The starting design is a nanobody set against a DUF551 domain-containing protein from Erwiniaceae. It meets the target with all three CDRs and several framework residues, with CDR3 supplying the longest stretch of contact.

Target sequence: MLKSFKWVEVGGDIPSDVLSTAYETGAGRVICAVCEVDEALQGVGFPRLVWAYLDMDYNGMICRNTGQDISQYVVRWLPVDGAA

Starting nanobody: QVQLVESGGGLVQPGGSLRLSCAASGITLRILNSGWYRQAPGKQRELVARSTSGGSTTYADSVKGRFTISRDNDKSTVYLQMNSLKPEDTAVYYCNILGEDTSTGRHYWSWGQGTQVTVSS

Every structure and outcome described here is an in silico prediction, and none has been measured. Residues are numbered sequentially along each chain, without an antibody numbering scheme.

The nanobody's CDR3 runs alongside the target loop from Gly11 to Ile14. Binder His107 and Trp109 pair with that loop through backbone hydrogen bonds, and binder Arg106 forms a salt bridge with its Asp13. The Trp109 ring rests against target Leu54, Met61 and Ser71. A second patch, target Met56 to Asn59, makes hydrogen bonds with binder Asn33, Tyr37, Arg50 and Asn96. From the framework, Arg45 and Trp111 reach the target's Gln72 and Ser71. Each variant is built on the best design so far, called the parent, and compared with it.

Y108W/S110G is predicted to weaken binding, and the starting design remains the parent. Binder Tyr108 lies against target Gly12 and Asp13, while Ser110 only grazes the same loop. The variant cannot be placed reliably on the target, so it is unclear whether the larger ring or the more flexible backbone is responsible.

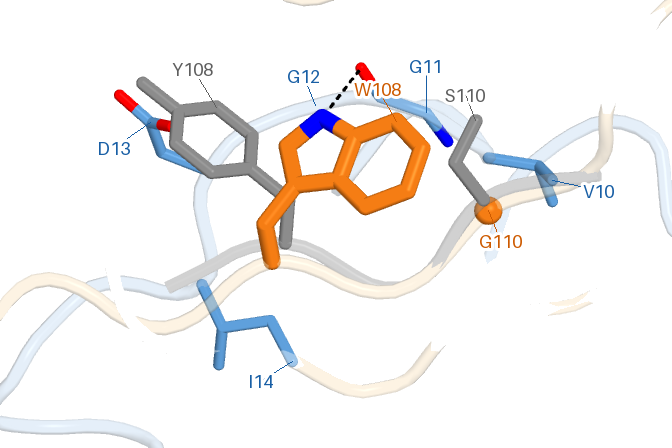
Y108W/S110G beside target Val10 to Ile14, with old side chains in gray, new ones in orange and target residues in blue. Dashes in these pictures mark polar contacts in a single prediction; the description keeps to bonds found in a majority of the models.

T52Y/L98Y is predicted to be neutral and is not kept. In CDR2, Tyr52 reaches target Asp57 and Tyr58, where threonine made little contact, and in CDR3, Tyr98 meets target Met56 as leucine did. Hydrogen bonds from binder Tyr37 and Arg45 disappear, which may offset the added packing.

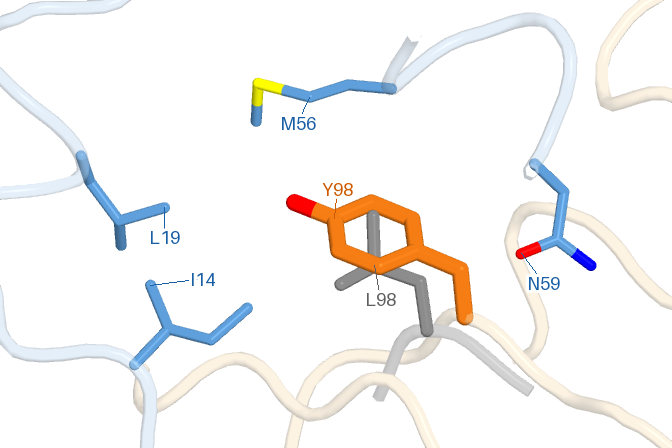
L98Y among target Ile14, Leu19, Met56 and Asn59.

With S34Y/H107L, predicted affinity is essentially unchanged, and the parent stays. Binder position 34 hardly engages target Asn59 with either side chain. Leu107 preserves the histidine's backbone hydrogen bond to target Ile14 and its contact with Ile14 and Leu19, suggesting that these interactions do not require an imidazole ring.

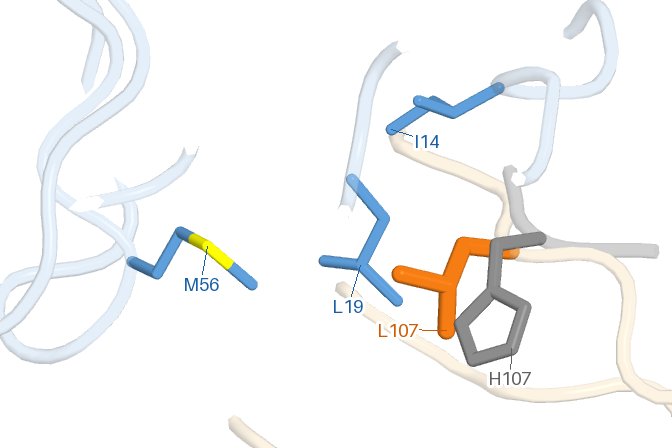
H107L beside target Ile14, Leu19 and Met56.

G35A/T52G is predicted to strengthen binding greatly and becomes the parent. Before and after, binder positions 35 and 52 merely brush target Asn59 and Asp57, respectively. The differences appear elsewhere. Binder Arg50 gains hydrogen bonds to target Tyr58 and the Asn59 backbone, while binder Tyr37 loses its bond to that backbone and Arg45 now bonds to target Gln72 through its own main chain. Adding a methyl group at one site and removing a branched side chain at the other may help Arg50 settle, though neither change can be credited alone.

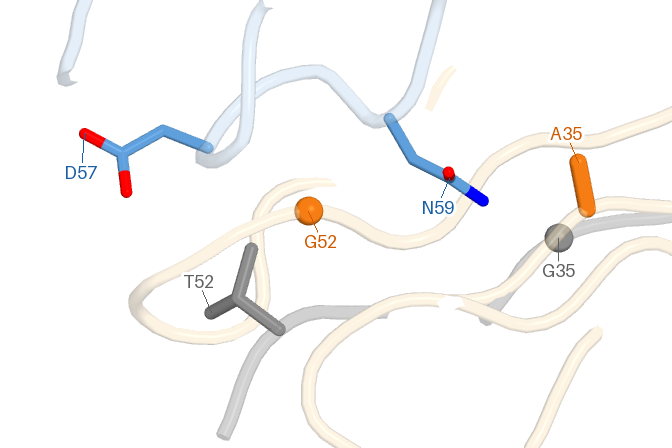
G35A/T52G with target Asp57 and Asn59.

A35L/R106N ranks lower than this new parent and is dropped. Leucine at binder position 35 makes no more contact than alanine did. Asn106, shorter than arginine and uncharged, gives up both the salt bridge and the packing with target Asp13. That loss is a plausible cause, although the added bulk at 35 could also contribute.

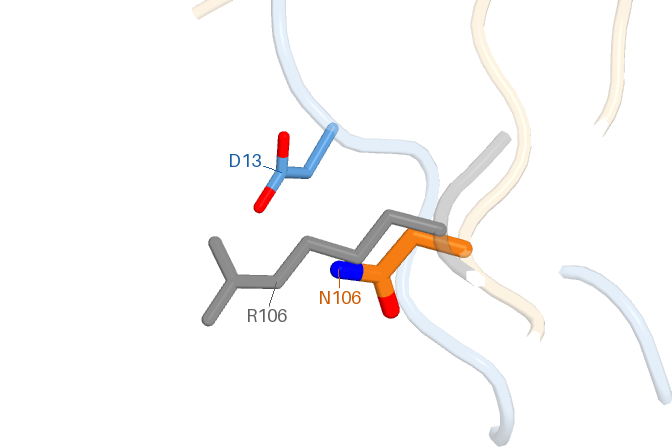
R106N next to target Asp13.

S53L/L98I is predicted to destabilize the complex. In the parent, binder Ser53 sits against target Asp57 and their backbones share a hydrogen bond. Leu53 loses that hold, and binder Arg50 loses its bond to the target's Asn59 backbone. New contacts, including binder Ile98 with target Asn59 and binder Trp109 with target Trp77, apparently do not compensate.

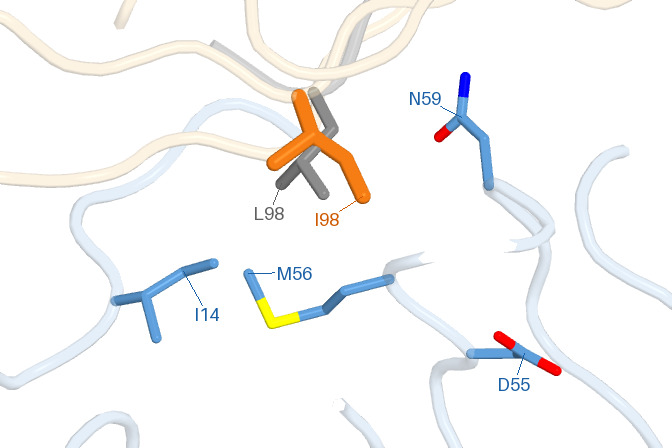
L98I among target Ile14, Asp55, Met56 and Asn59.

Predicted affinity falls sharply with N96E/Y108A. No dependable bound arrangement emerges, so only the parent's contacts offer clues. Glutamate puts a longer, charged side chain where binder Asn96 hydrogen-bonds to target Asn59, and alanine removes the ring covering target Gly12 and Asp13. Either could be costly.

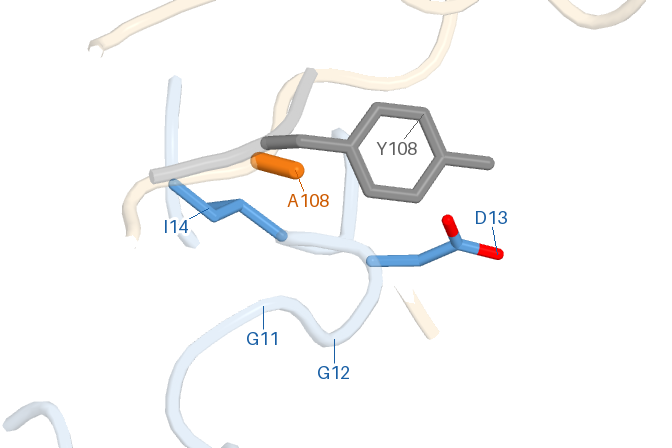
Y108A beside target Gly11, Gly12, Asp13 and Ile14.

N33S/S110G is predicted to be beneficial, and both changes pass into the parent. Binder Ser33 keeps the asparagine's hydrogen bond to the target's Met56 backbone and adds bonds to target Asn59 through both its hydroxyl and its main chain. Binder Asn96 meanwhile loses its bond to that residue. Gly110 stays at the margin of the interface, so a closer fit of the short serine is the more visible explanation, though it is not tested alone. The success of a variant carrying S110G also casts suspicion on the tryptophan in Y108W/S110G.

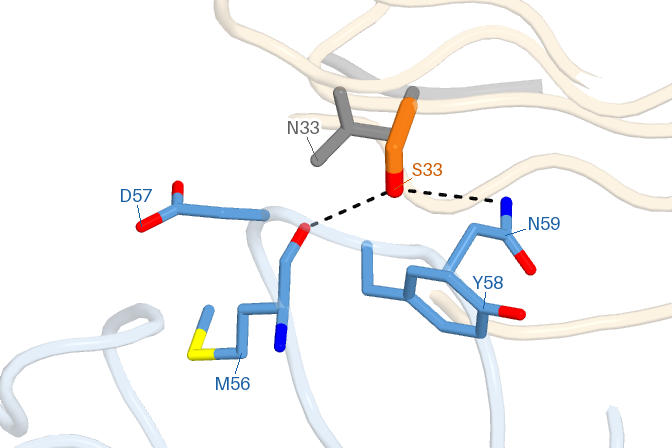
N33S against target Met56, Asp57, Tyr58 and Asn59.

R50H/S53G ranks far lower. In the parent, binder Arg50 now forms a salt bridge with target Asp69. Histidine still contacts target Tyr58 and Asn59, but it is shorter and mostly uncharged, and the bridge is lost. Gly53 retains the backbone bond to target Asp57 without the serine's side-chain bond or packing. Binder Ser33 also loses its bonds to target Asn59, suggesting that these polar contacts depend on one another.

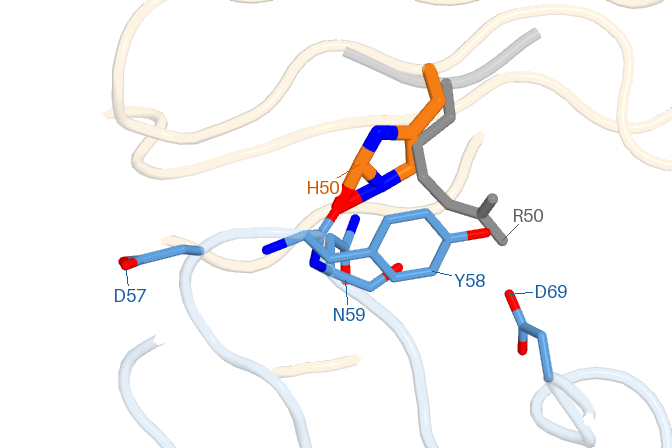
R50H with target Asp57, Tyr58, Asn59 and Asp69.

S53Y/R106Y is predicted to be strongly deleterious. The new tyrosines still touch target Asp57 and Asp13, respectively, but the serine's side-chain hydrogen bond and the arginine's salt bridge are gone. Binder Val2 also comes away from target Gly11. Aromatic contact seems a poor substitute for a well-placed polar partner at these aspartates.

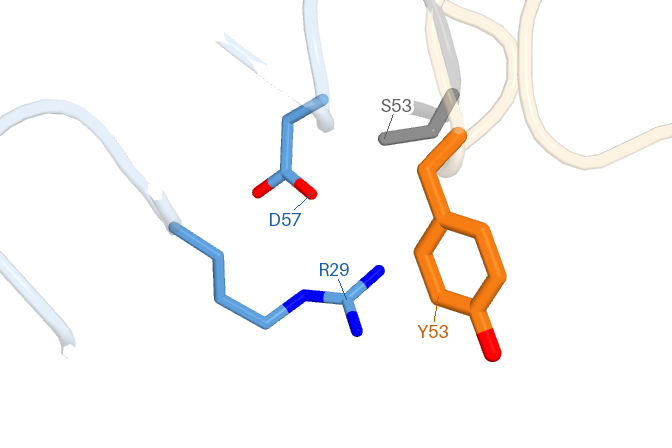
S53Y near target Arg29 and Asp57.

For I97N/W109F, predicted affinity falls steeply, and the binder's placement becomes uncertain. Binder Ile97 has little contact to lose, whereas the parent's Trp109 nestles among target Val10, Leu54, Met61, Ser71, Val74 and Trp77. The smaller phenylalanine may fill this largely hydrophobic pocket poorly.

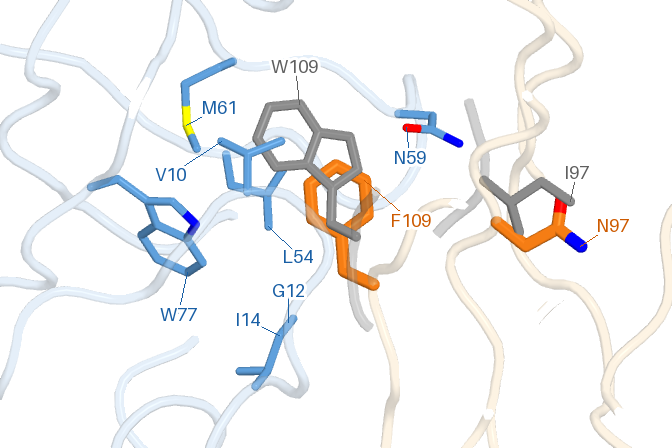
I97N/W109F with target Val10, Leu54, Asn59, Met61, Trp77 and nearby residues.

S33N/H107F is predicted to weaken binding greatly. Restoring asparagine at binder position 33 removes the serine's hydrogen bonds to target Asn59. Phe107 loses the backbone pairing with target Ile14 and lies against target Ala22 and Met56 instead. Binder Val2 and Tyr108 also lose contacts with the target's Gly11 to Ile14 loop, which points to a broader shift in how the nanobody sits.

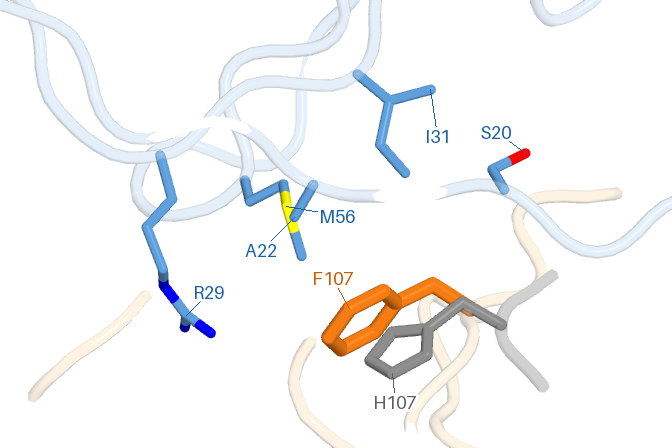
H107F near target Ser20, Ala22, Arg29, Ile31 and Met56, with the old binder laid onto the new pose.

I97N/L98F is predicted to stabilize the complex and becomes the parent. Where binder Leu98 touched only target Met56, phenylalanine extends to Ile14 and Leu54 as well, and binder Ser33 gains contact with target Asp57. Asn97 remains peripheral, so better coverage of the hydrophobic patch by a broad ring is the likelier source of the gain. Since I97N is tolerated here, W109F looks more responsible for the earlier fall.

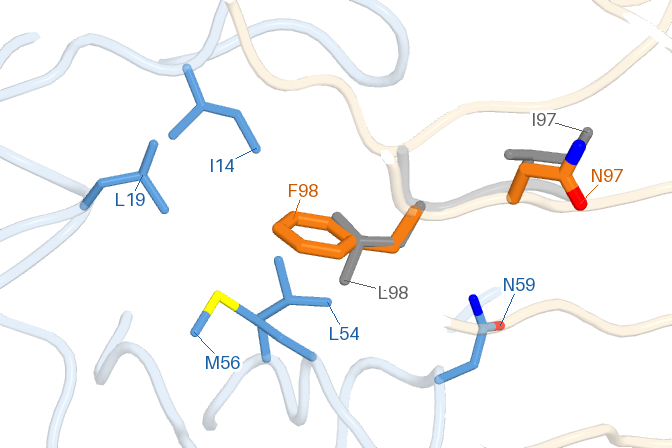
I97N/L98F among target Ile14, Leu19, Leu54, Met56 and Asn59.

S33G/H107R ranks far below the updated parent. Glycine at binder position 33 loses the serine's hydrogen bonds to target Met56 and Asn59. Arg107 keeps the backbone bond to target Ile14 and still touches Leu19, but neither it nor binder Phe98 now packs against Ile14. Both polar and hydrophobic losses probably contribute.

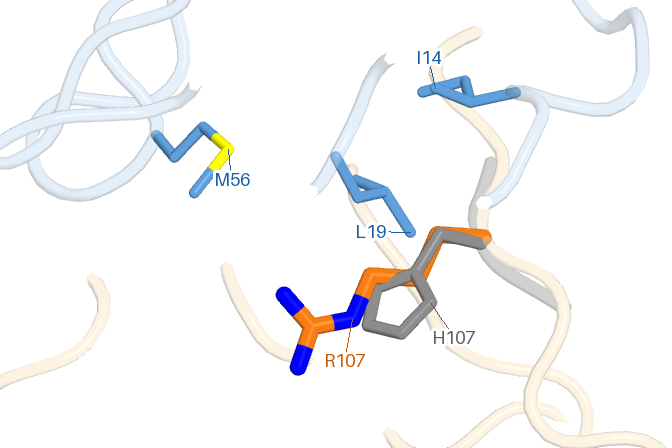
H107R beside target Ile14, Leu19 and Met56.

S33L/F98W is predicted to destabilize the complex severely. Binder Trp98 keeps the phenylalanine's contacts and adds target Leu19, although binder Trp109 loses touch with target Val74. Leu33 lies against target Met56, Asp57 and Asn59 with none of the serine's hydrogen bonds. Covering polar groups without giving them partners is generally unfavorable, and here it may outweigh the wider reach of the tryptophan.

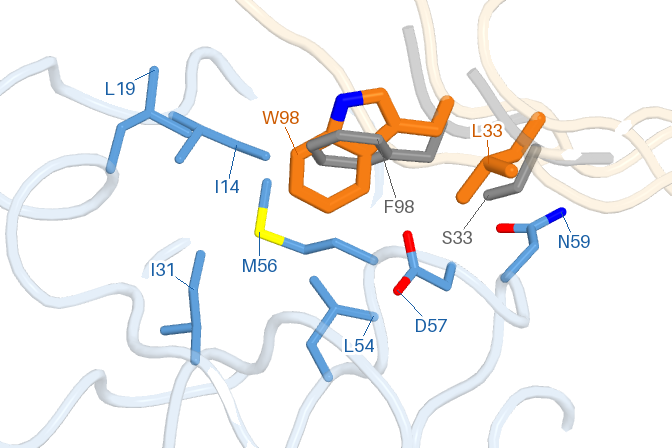
S33L/F98W with target Ile14, Leu19, Ile31, Leu54, Met56, Asp57 and Asn59.

With R50M/Y108G, predicted affinity falls a long way, and the modelled complex is too uncertain to read contacts from. Methionine cannot reproduce binder Arg50's salt bridge to target Asp69 or its side-chain hydrogen bonds. Glycine at 108 removes the ring that lies over target Gly12 and Asp13, so two separate parts of the interface are probably weakened.

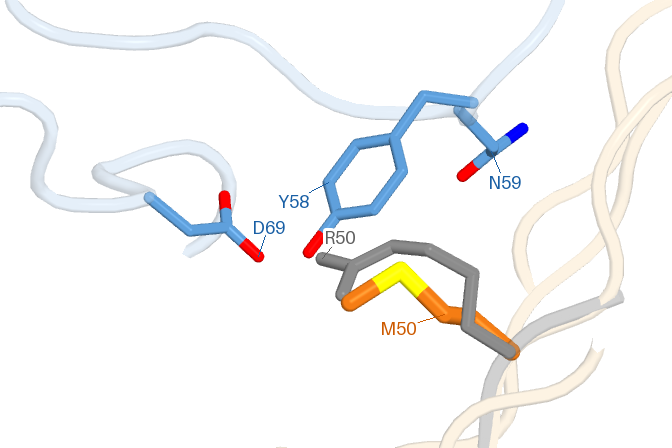
R50M near target Tyr58, Asn59 and Asp69, with the variant laid onto the parent's pose.

N97Y/Y108W is predicted to be highly deleterious. Binder position 97 still only skims target Asn59. Trp108 leaves target Gly12 and Asp13 for Gly11, hydrogen-bonding to its backbone, while binder Val2 loses its hold on that same glycine. The larger ring may displace an existing interaction in making its own. Binder Ser33 also loses its main-chain bond to target Asn59, as Phe98 gains one.

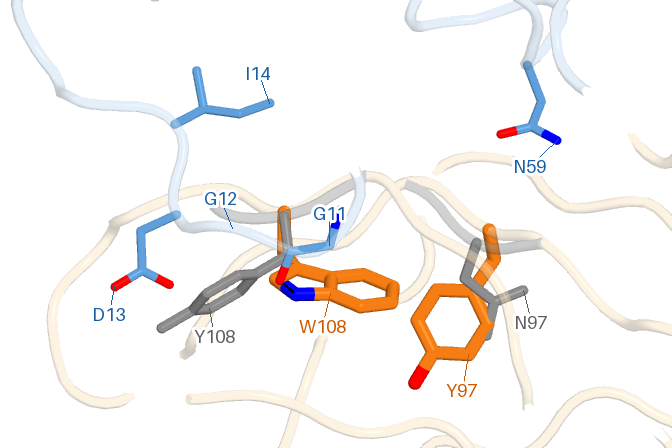
N97Y/Y108W with target Gly11 to Ile14 and Asn59.

R50I/W109S ranks far lower and yields no trustworthy bound structure. Isoleucine removes the charge and hydrogen-bond donors of the Arg50 side chain, and serine is much too small for the pocket that binder Trp109 fills. Both losses are likely to matter, but their shares cannot be separated.

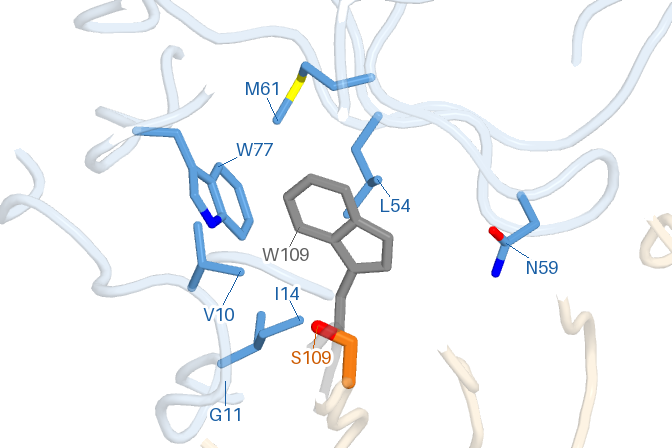
W109S near target Val10, Leu54, Met61, Trp77 and their neighbors, with the variant laid onto the parent's pose.

The best design overall is the parent established by I97N/L98F. It carries N33S/G35A/T52G/I97N/L98F/S110G, ranks far higher than the starting nanobody and has a confidently predicted interface.

Final nanobody: QVQLVESGGGLVQPGGSLRLSCAASGITLRILSSAWYRQAPGKQRELVARSGSGGSTTYADSVKGRFTISRDNDKSTVYLQMNSLKPEDTAVYYCNNFGEDTSTGRHYWGWGQGTQVTVSS

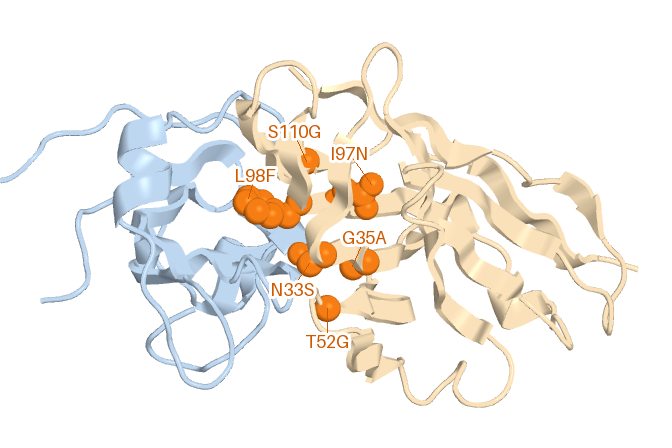
The final complex, with the target in pale blue, the binder in pale orange and side chains that differ from the start as orange spheres.

Against this target, the predictions favor a binder that combines aromatic packing with closely fitted polar contacts. In CDR3, they favor tryptophan at 109 for the pocket around target Leu54, Met61 and Trp77, and phenylalanine at 98 to span target Ile14, Leu54 and Met56. Along the target's Gly11 to Ile14 loop, they favor backbone pairing from binder positions 2, 107 and 109, with tyrosine at 108 and arginine at 106 beside target Asp13. Histidine or leucine appears to serve at 107.

On the polar side, the preferred binder has a small hydroxyl side chain at 33 for target Asn59 and the Met56 backbone, and another at 53 for target Asp57. A long, positive arginine at 50 links target Tyr58, Asn59 and Asp69. Alanine at 35 and glycine at 52 are favored as a pair, despite making little contact themselves.

The predictions argue against shrinking Trp109, replacing Arg50, Arg106 or Tyr108, putting phenylalanine or arginine at 107, or trading the serines at 33 and 53 for glycine or bulkier residues. Because the changes came in pairs, each of these preferences is an inference. Together they suggest that added bulk is favored where it meets the target's hydrophobic surface and leaves the surrounding hydrogen bonds intact.